The starting design was a 126-residue nanobody modelled against subunit F of an archaeal A-type ATP synthase.

Target sequence: MMAELAVVGREQFVVGFQLAGIRTIFQPGDDPYRTFQEIRANKNISVVIVDEDVLNRLDLHDRSEIEDSVNPVFVPLSEEASQENLRRLIRKSVGVDLWEQK

Starting design: QVQLQESGGGLVAAGGSLRLSCAASGNVSGIFAMGWYRQAPGKERELVASITVDGGENYADSVKGRFTISRDNAKNTVYLAMASLKPEDTAVYYCAALDPGFFIGLLGAGGVKVYWGQGTQVTVSS

In silico complex, binder last:
Amino acid sequence: MMAELAVVGREQFVVGFQLAGIRTIFQPGDDPYRTFQEIRANKNISVVIVDEDVLNRLDLHDRSEIEDSVNPVFVPLSEEASQENLRRLIRKSVGVDLWEQK
Amino acid sequence: QVQLQESGGGLVAAGGSLRLSCAASGNVSGIFAMGWYRQAPGKERELVASITVDGGENYADSVKGRFTISRDNAKNTVYLAMASLKPEDTAVYYCAALDPGFFIGLLGAGGVKVYWGQGTQVTVSS
Repeated sequence: MMAELAVVGREQFVVGFQLAGIRTIFQPGDDPYRTFQEIRANKNISVVIVDEDVLNRLDLHDRSEIEDSVNPVFVPLSEEASQENLRRLIRKSVGVDLWEQK
Repeated sequence: QVQLQESGGGLVAAGGSLRLSCAASGNVSGIFAMGWYRQAPGKERELVASITVDGGENYADSVKGRFTISRDNAKNTVYLAMASLKPEDTAVYYCAALDPGFFIGLLGAGGVKVYWGQGTQVTVSS
């Protein structure tokens, strides 16, 4: 049985995935954490592509819980490069910028 | 640049049939998929049906078995055949087209390349 890919995001984020044939789509309402709980309850979903704007609406505790999930794995993406956000998160956690050289 | 022109909307009695058309023009060689969305008053816009260049079809559960999407590659046109129409199908129907550049944008290289039509009203009277 093949594990299912899901996509979570605003309309403009999810529409391309929908047109390309991805069936498991979530557009969160006023409470995005409830949407993530619904997704985690579905054992058929193993990978979730996440609109970073949705993650930004969570408080730090809830966001950390989603980012630390291993089943399903949440993969945050944006229409811009996501590497800037990853770099920022690591800098806050470690206190140094691993990408900064010389 | 892709322009989409919908046609075929109108008023139809419940249980009736209607066929929507969406013609794509402009730089159409890059279109990977086309489809139909709908938006009823006070509701979010939802996918109705989509079709890829390979012929893969996808339908919303609410229309499966009643609606059929098809395409004429020579005319760059997609059709939505709607049968057994219900008042709940009343909405503005929008054609959409996907350029593969959408996925390049998710990797940080470019902008979103989904094109939209202006919409056509479908009204199903009881």

All structures and binding effects were model predictions, and experiments might show otherwise. Numbering is sequential along each chain and follows no antibody scheme.

Binder A33, Y37, A96, L98, V114 and W116 covered a hydrophobic patch around target V15 and L19. Binder F32 touched target A20, while F102, F103 and L106 of CDR3 gathered around target F17. Framework R45 and D61 formed salt bridges with target E11 and R23, respectively. Each variant was built on, and compared with, the best design so far, termed the template.

## Variant 1: F32->Y, G111->E

Binder F32 in CDR1 had touched target A20, while G111 in CDR3 had no steady contact. With both replacements, affinity was predicted to increase, and this variant became the template. Y32 reached target V96, L98 and Q101 as well as A20, and binder P100 and F103 also met target L98. E111 found no partner, making tyrosine the likelier contributor, although neither replacement was tested alone.

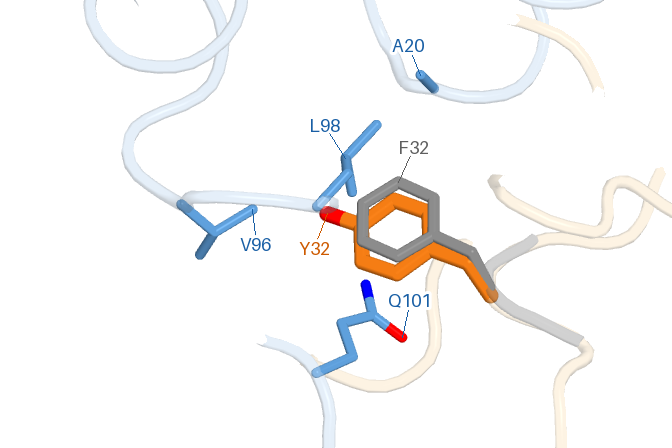
F32->Y on the new pose, with the old side chain gray, the new one orange and target A20, V96, L98 and Q101 blue. Only one of the repeated predictions is pictured each time, with dashes for its possible hydrogen bonds; the discussion ignores those that don't recur across predictions.

## Variant 2: P100->A, F103->L

In CDR3, P100 had rested on target L98, and F103 on target F17, L98 and W99. In this variant, the binder's modelled hold was far weaker. Neither new residue kept a steady contact, and the binder shifted. Losing proline's rigidity along with the aromatic ring may have unsettled the loop.

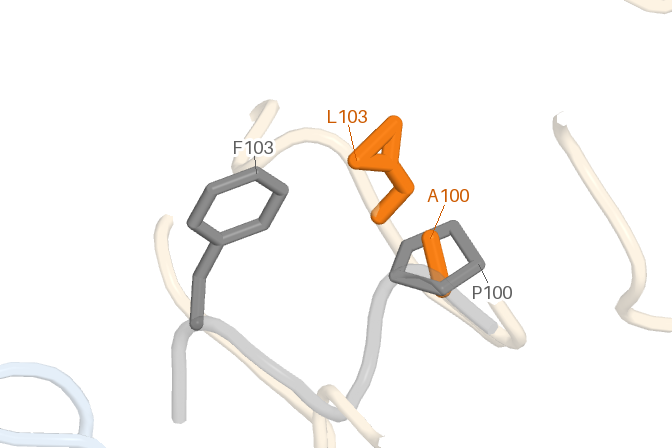
P100->A and F103->L on the new pose, with no target residue near enough to draw.

## Variant 3: Y32->G, F103->R

Y32 had contacted target A20, V96, L98 and Q101, and F103 target F17, L98 and W99. In silico, affinity declined relative to the template. The pose moved, G32 had no steady contact, and R103 only grazed target W99, Q101 and K102. Loss of the tyrosine's packing was a plausible cause, inseparable here from the added charge.

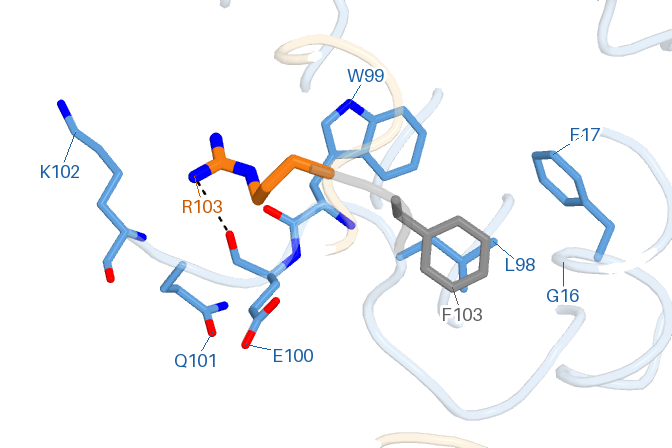
F103->R with target F17, L98, W99, Q101 and K102.

## Variant 4: L98->H, L107->F

In CDR3, binder L98 had covered target G16, L19 and A20, and L107 had touched target L77 and Q83. With these replacements, affinity was expected to fall sharply. The binder could not be placed reliably. Polar histidine probably suited the hydrophobic patch poorly, though the bulkier F107 may have contributed.

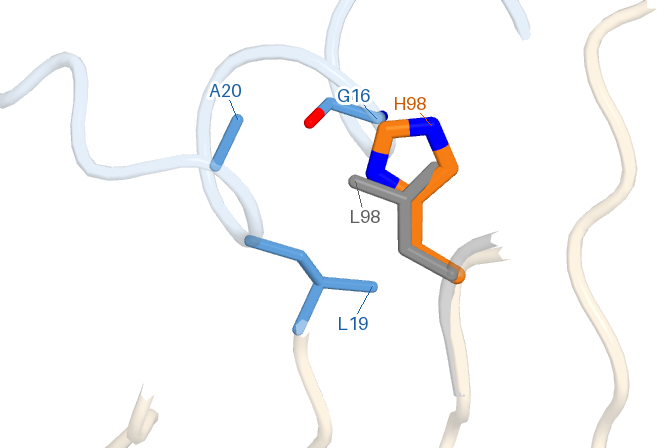
L98->H laid onto the earlier pose, with target G16, L19 and A20.

## Variant 5: F102->W, F103->I

F102 had lain against target F13, G16 and F17, and F103 against target F17, L98 and W99. The variant's predicted hold was weaker. W102 retained only target G16, and I103 only target L98. Binder L106 also left target F17, suggesting that the reshaped loop fitted that ring less well.

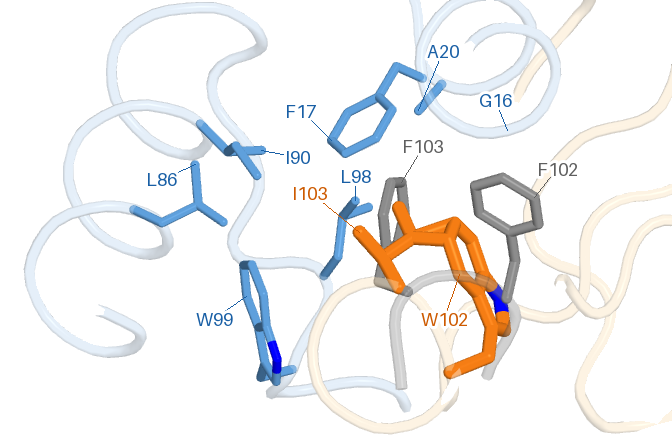
F102->W and F103->I with target G16, F17, L98 and W99.

## Variant 6: F103->T

Small, polar threonine replaced the ring that had touched target F17, L98 and W99. Computed affinity improved over the template, and the replacement was carried forward. T103 made no steady contact, but the binder settled differently: Y32 met target I90 and V94, Y37 packed against target Q18, and F102 now lay on target R87, I90, R91 and W99. The gain probably came from this repositioning onto a target helix.

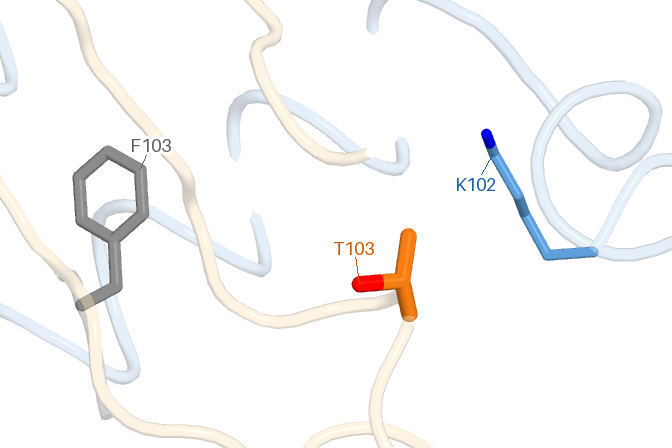
F103->T on the new pose, with target K102.

## Variant 7: L98->P

Binder L98 had still covered target G16, L19 and A20. With proline there, affinity was predicted to drop steeply. P98 merely brushed target L19, and in the shifted pose binder Y32 and P100 lost target I90. New hydrogen bonds to the target backbone apparently could not compensate. Proline likely lacked leucine's reach and constrained the base of CDR3.

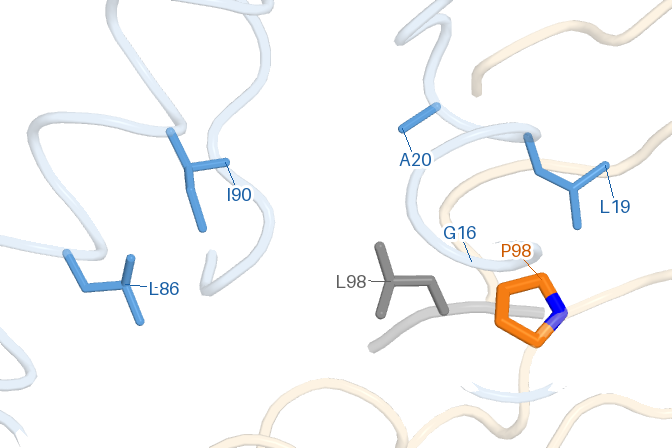
L98->P with target G16, L19, A20, L86 and I90.

## Variant 8: Y32->L

Y32 had spanned target A20, I90 and V94. In the leucine variant, the modelled hold was much weaker. L32 kept only target I90, which binder F102 lost. This single replacement suggested that hydrophobicity alone was insufficient, and that tyrosine's broad ring, perhaps with its hydroxyl, helped bridge the two target helices.

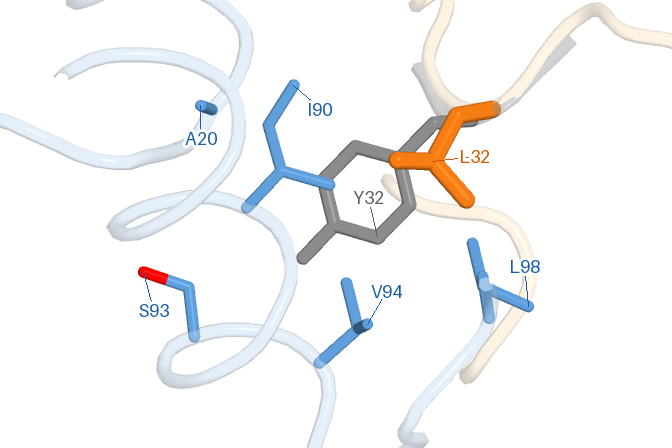
Y32->L with target A20, I90, S93, V94 and L98.

## Variant 9: L107->V

Binder L107 had lacked a steady contact since the repositioning. In silico, the valine variant's affinity was on par with the template, which was retained. V107 also stayed clear of the target, so shortening this side chain presumably cost no packing.

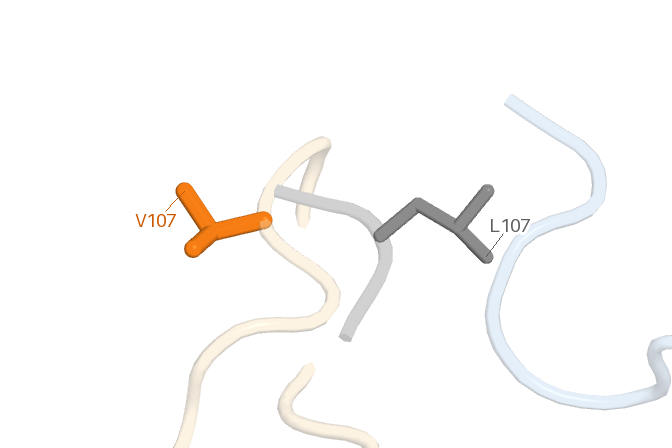
L107->V on the new pose, with no target residue in drawing range.

## Variant 10: L107->Y

The same unengaged leucine was replaced by a larger, aromatic residue. With tyrosine there, affinity was expected to stay about level, and the template stood. Y107 found no steady partner either, consistent with a position outside the interface.

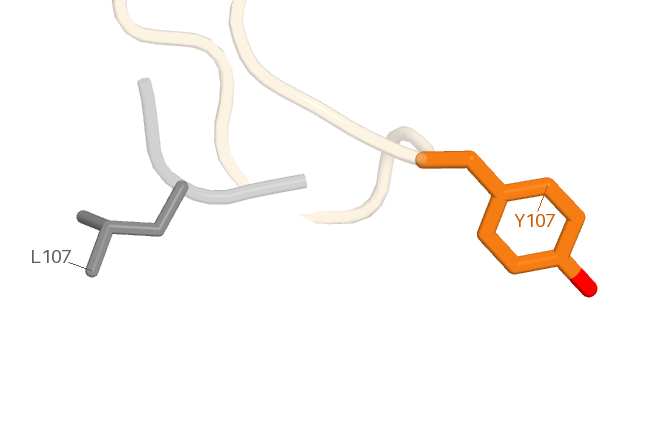
L107->Y on the new pose, with no target residue close enough to show.

## Variant 11: F102->Y, L107->G

F102 had packed against target R87, I90, R91 and W99, while L107 was free. The predicted hold was essentially unchanged, and neither replacement was kept. Y102 retained target R87 and W99 and hydrogen-bonded to the R87 backbone, possibly offsetting the lost packing. G107 remained unengaged.

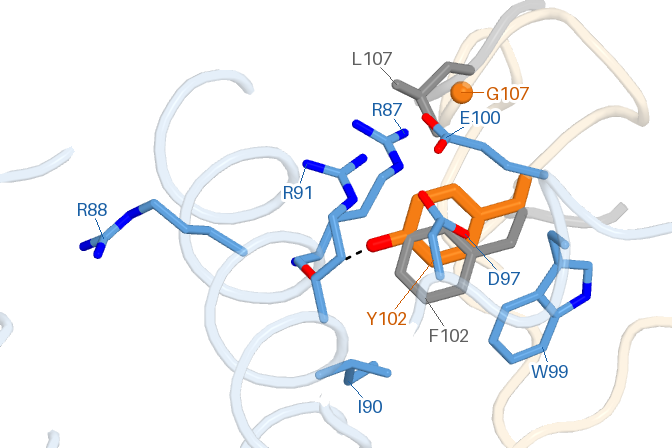
F102->Y and L107->G with target R87, I90, R91 and W99.

## Variant 12: S50->R, I104->R

S50 in CDR2 had touched target L19, whereas I104 in CDR3 had no steady partner. Computed affinity improved, and this variant became the template. R50 packed against target L19 and hydrogen-bonded to its backbone, binder N58 gained a bond to the target G21 backbone, and R104 skimmed target Q101. Arginine's long stem and hydrogen-donating tip plausibly suited position 50, but the two replacements were not separated.

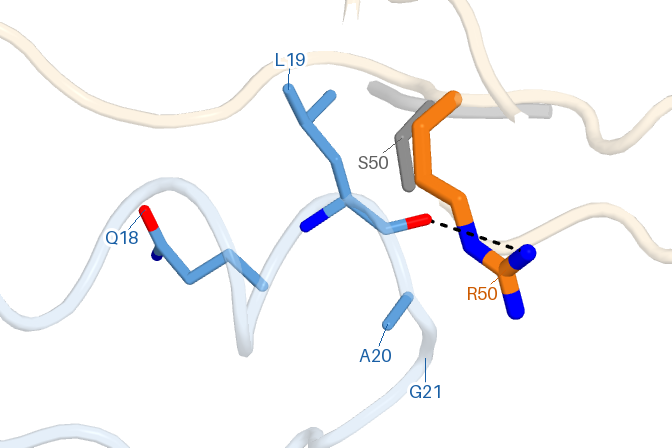
S50->R with target Q18, L19, A20 and G21.

## Variant 13: F102->W, G105->A

F102 had contacted target R87, I90, R91 and W99, while nearby binder G105 had no steady contact. With this pair, affinity was predicted to decrease greatly. W102 moved to target A20 and L98, A105 stayed unengaged, and binder Y32 and P100 lost target I90 as the pose changed. Either the larger ring or reduced loop flexibility could have displaced the binder from that helix.

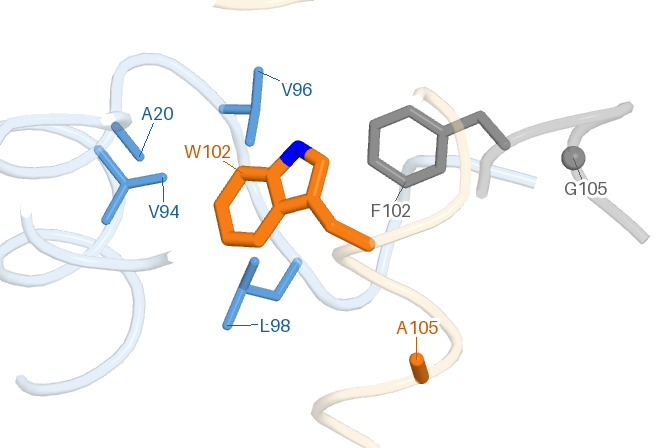
F102->W and G105->A on the new pose, with target A20, V94, V96 and L98.

## Variant 14: D54->E, F102->V

D54 in CDR2 had just reached target V94, and F102 had covered target R87, I90, R91 and W99. The variant's modelled hold was weaker. E54 packed against target V94, but V102 lost target I90 and R91. Valine may have been too short to stand in for the ring.

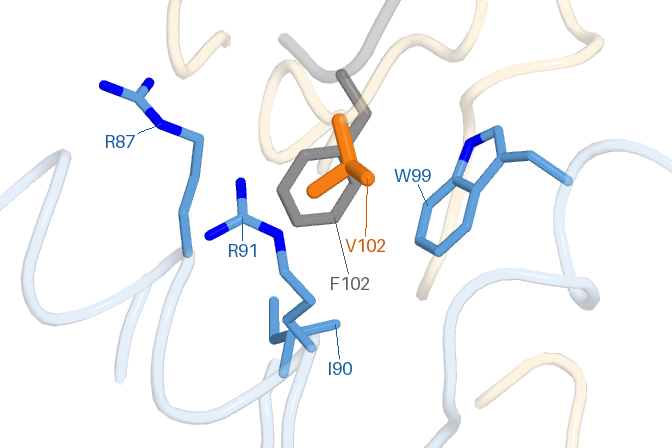
F102->V with target R87, I90, R91 and W99.

## Variant 15: P100->T, F102->Y

P100 had rested on target I90, which F102 touched along with target R87, R91 and W99. In silico, affinity declined relative to the template. T100 kept its contact, but Y102 had no steady partner. Because Y102 had been tolerated in variant 11, proline may have been helping to position the ring.

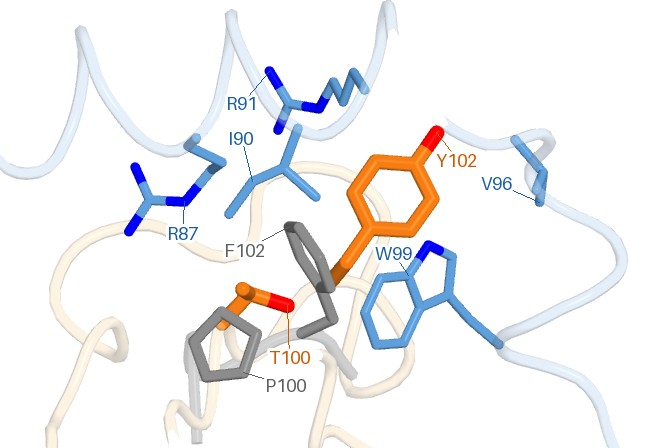
P100->T and F102->Y with target R87, I90, R91, V96 and W99.

## Variant 16: A33->F, G105->T

A33 in CDR1 had sat against target L19, and G105 had no steady contact. With both replaced, affinity was expected to fall markedly. No dependable pose emerged. Phenylalanine may have crowded target L19, although losing the flexible glycine could also have mattered.

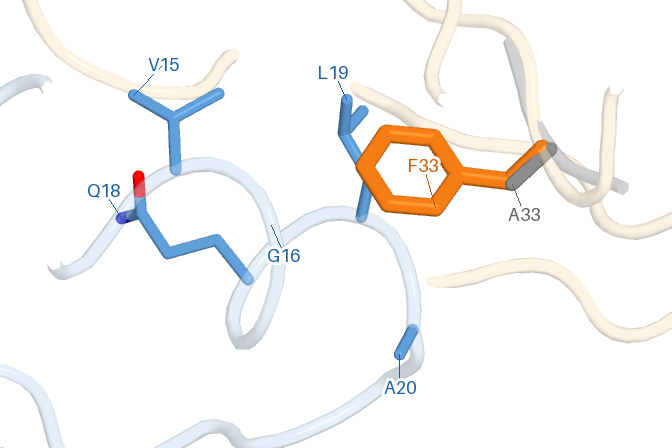
A33->F laid onto the earlier pose, with target V15, G16, Q18, L19 and A20.

## Variant 17: F102->L, V112->T

F102 had touched target R87, I90, R91 and W99. V112 in CDR3 had packed against target Q83, L86 and R87, with a backbone hydrogen bond to Q83. The predicted hold was about the same, and the template was retained. L102 kept target R87 and W99, while T112 touched target Q83 and hydrogen-bonded to R87. That bond, or binder L98 newly reaching target L86, may have balanced the lost contacts.

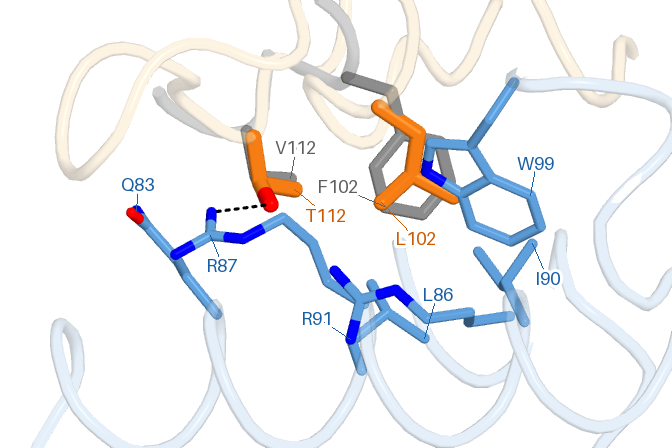
F102->L and V112->T with target Q83, L86, R87, I90, R91 and W99.

## Variant 18: P100->F

P100 had touched only target I90. Computed affinity fell far below that of the template. F100 reached target R87, I90, R91 and W99, but binder F102 lost target R87 and I90, and binder L98 lost target G16. The new ring apparently competed for F102's site while removing proline's constraint on the loop.

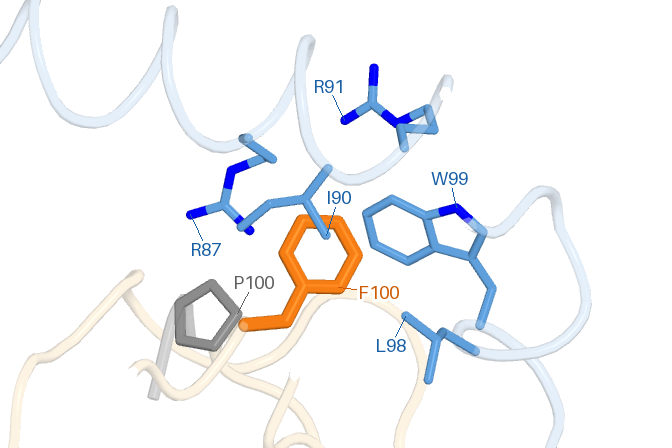
P100->F with target R87, I90, R91, L98 and W99.

## The resulting design

Variant 12 was the best overall, carrying F32->Y, S50->R, F103->T, I104->R and G111->E. Its predicted binding was far better than that of the starting design, and its interface was modelled with confidence.

Final sequence: QVQLQESGGGLVAAGGSLRLSCAASGNVSGIYAMGWYRQAPGKERELVARITVDGGENYADSVKGRFTISRDNAKNTVYLAMASLKPEDTAVYYCAALDPGFTRGLLGAGEVKVYWGQGTQVTVSS

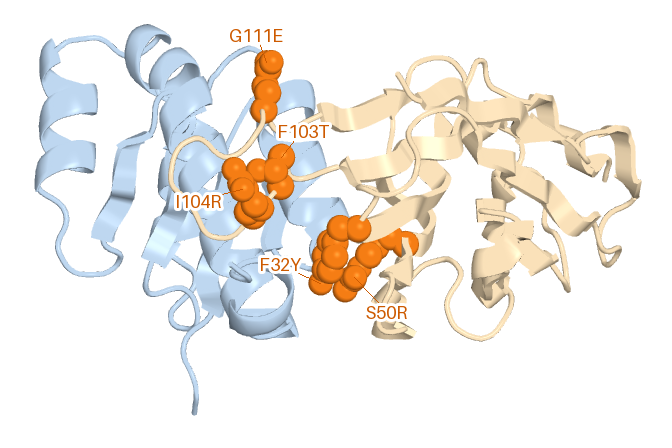
The whole final complex, with the target pale blue, the binder pale orange and side chains that differ from the start as orange spheres.

The predictions favored a binder that covered two target helices, one bearing V15 and L19 and the other R87, I90 and V94. The first was served by a small residue at binder position 33 and leucine at 98, supported by Y37, V114 and W116. Polar contacts bordered this patch, pairing binder R45 with target E11, R50 with the target L19 backbone, and N58 with target G21 and R23.

On the second helix, the predictions favored tyrosine at binder position 32, which ended up hydrogen-bonded to target S93, along with proline at 100 and phenylalanine at 102. Tyrosine or leucine at 102 was tolerated in some combinations. Binder V112 added packing near target Q83, threonine was preferred to phenylalanine at 103, and position 107 was permissive once out of contact.

The clearest choices to avoid were leucine at binder position 32, proline at 98 and phenylalanine at 100. Paired replacements also argued, less certainly, against bulk at 33, histidine at 98, tryptophan or valine at 102 and loss of glycine at 105. Overall, the predictions favored side chains that kept their neighbors seated on the target over those that gained contacts at a neighbor's expense.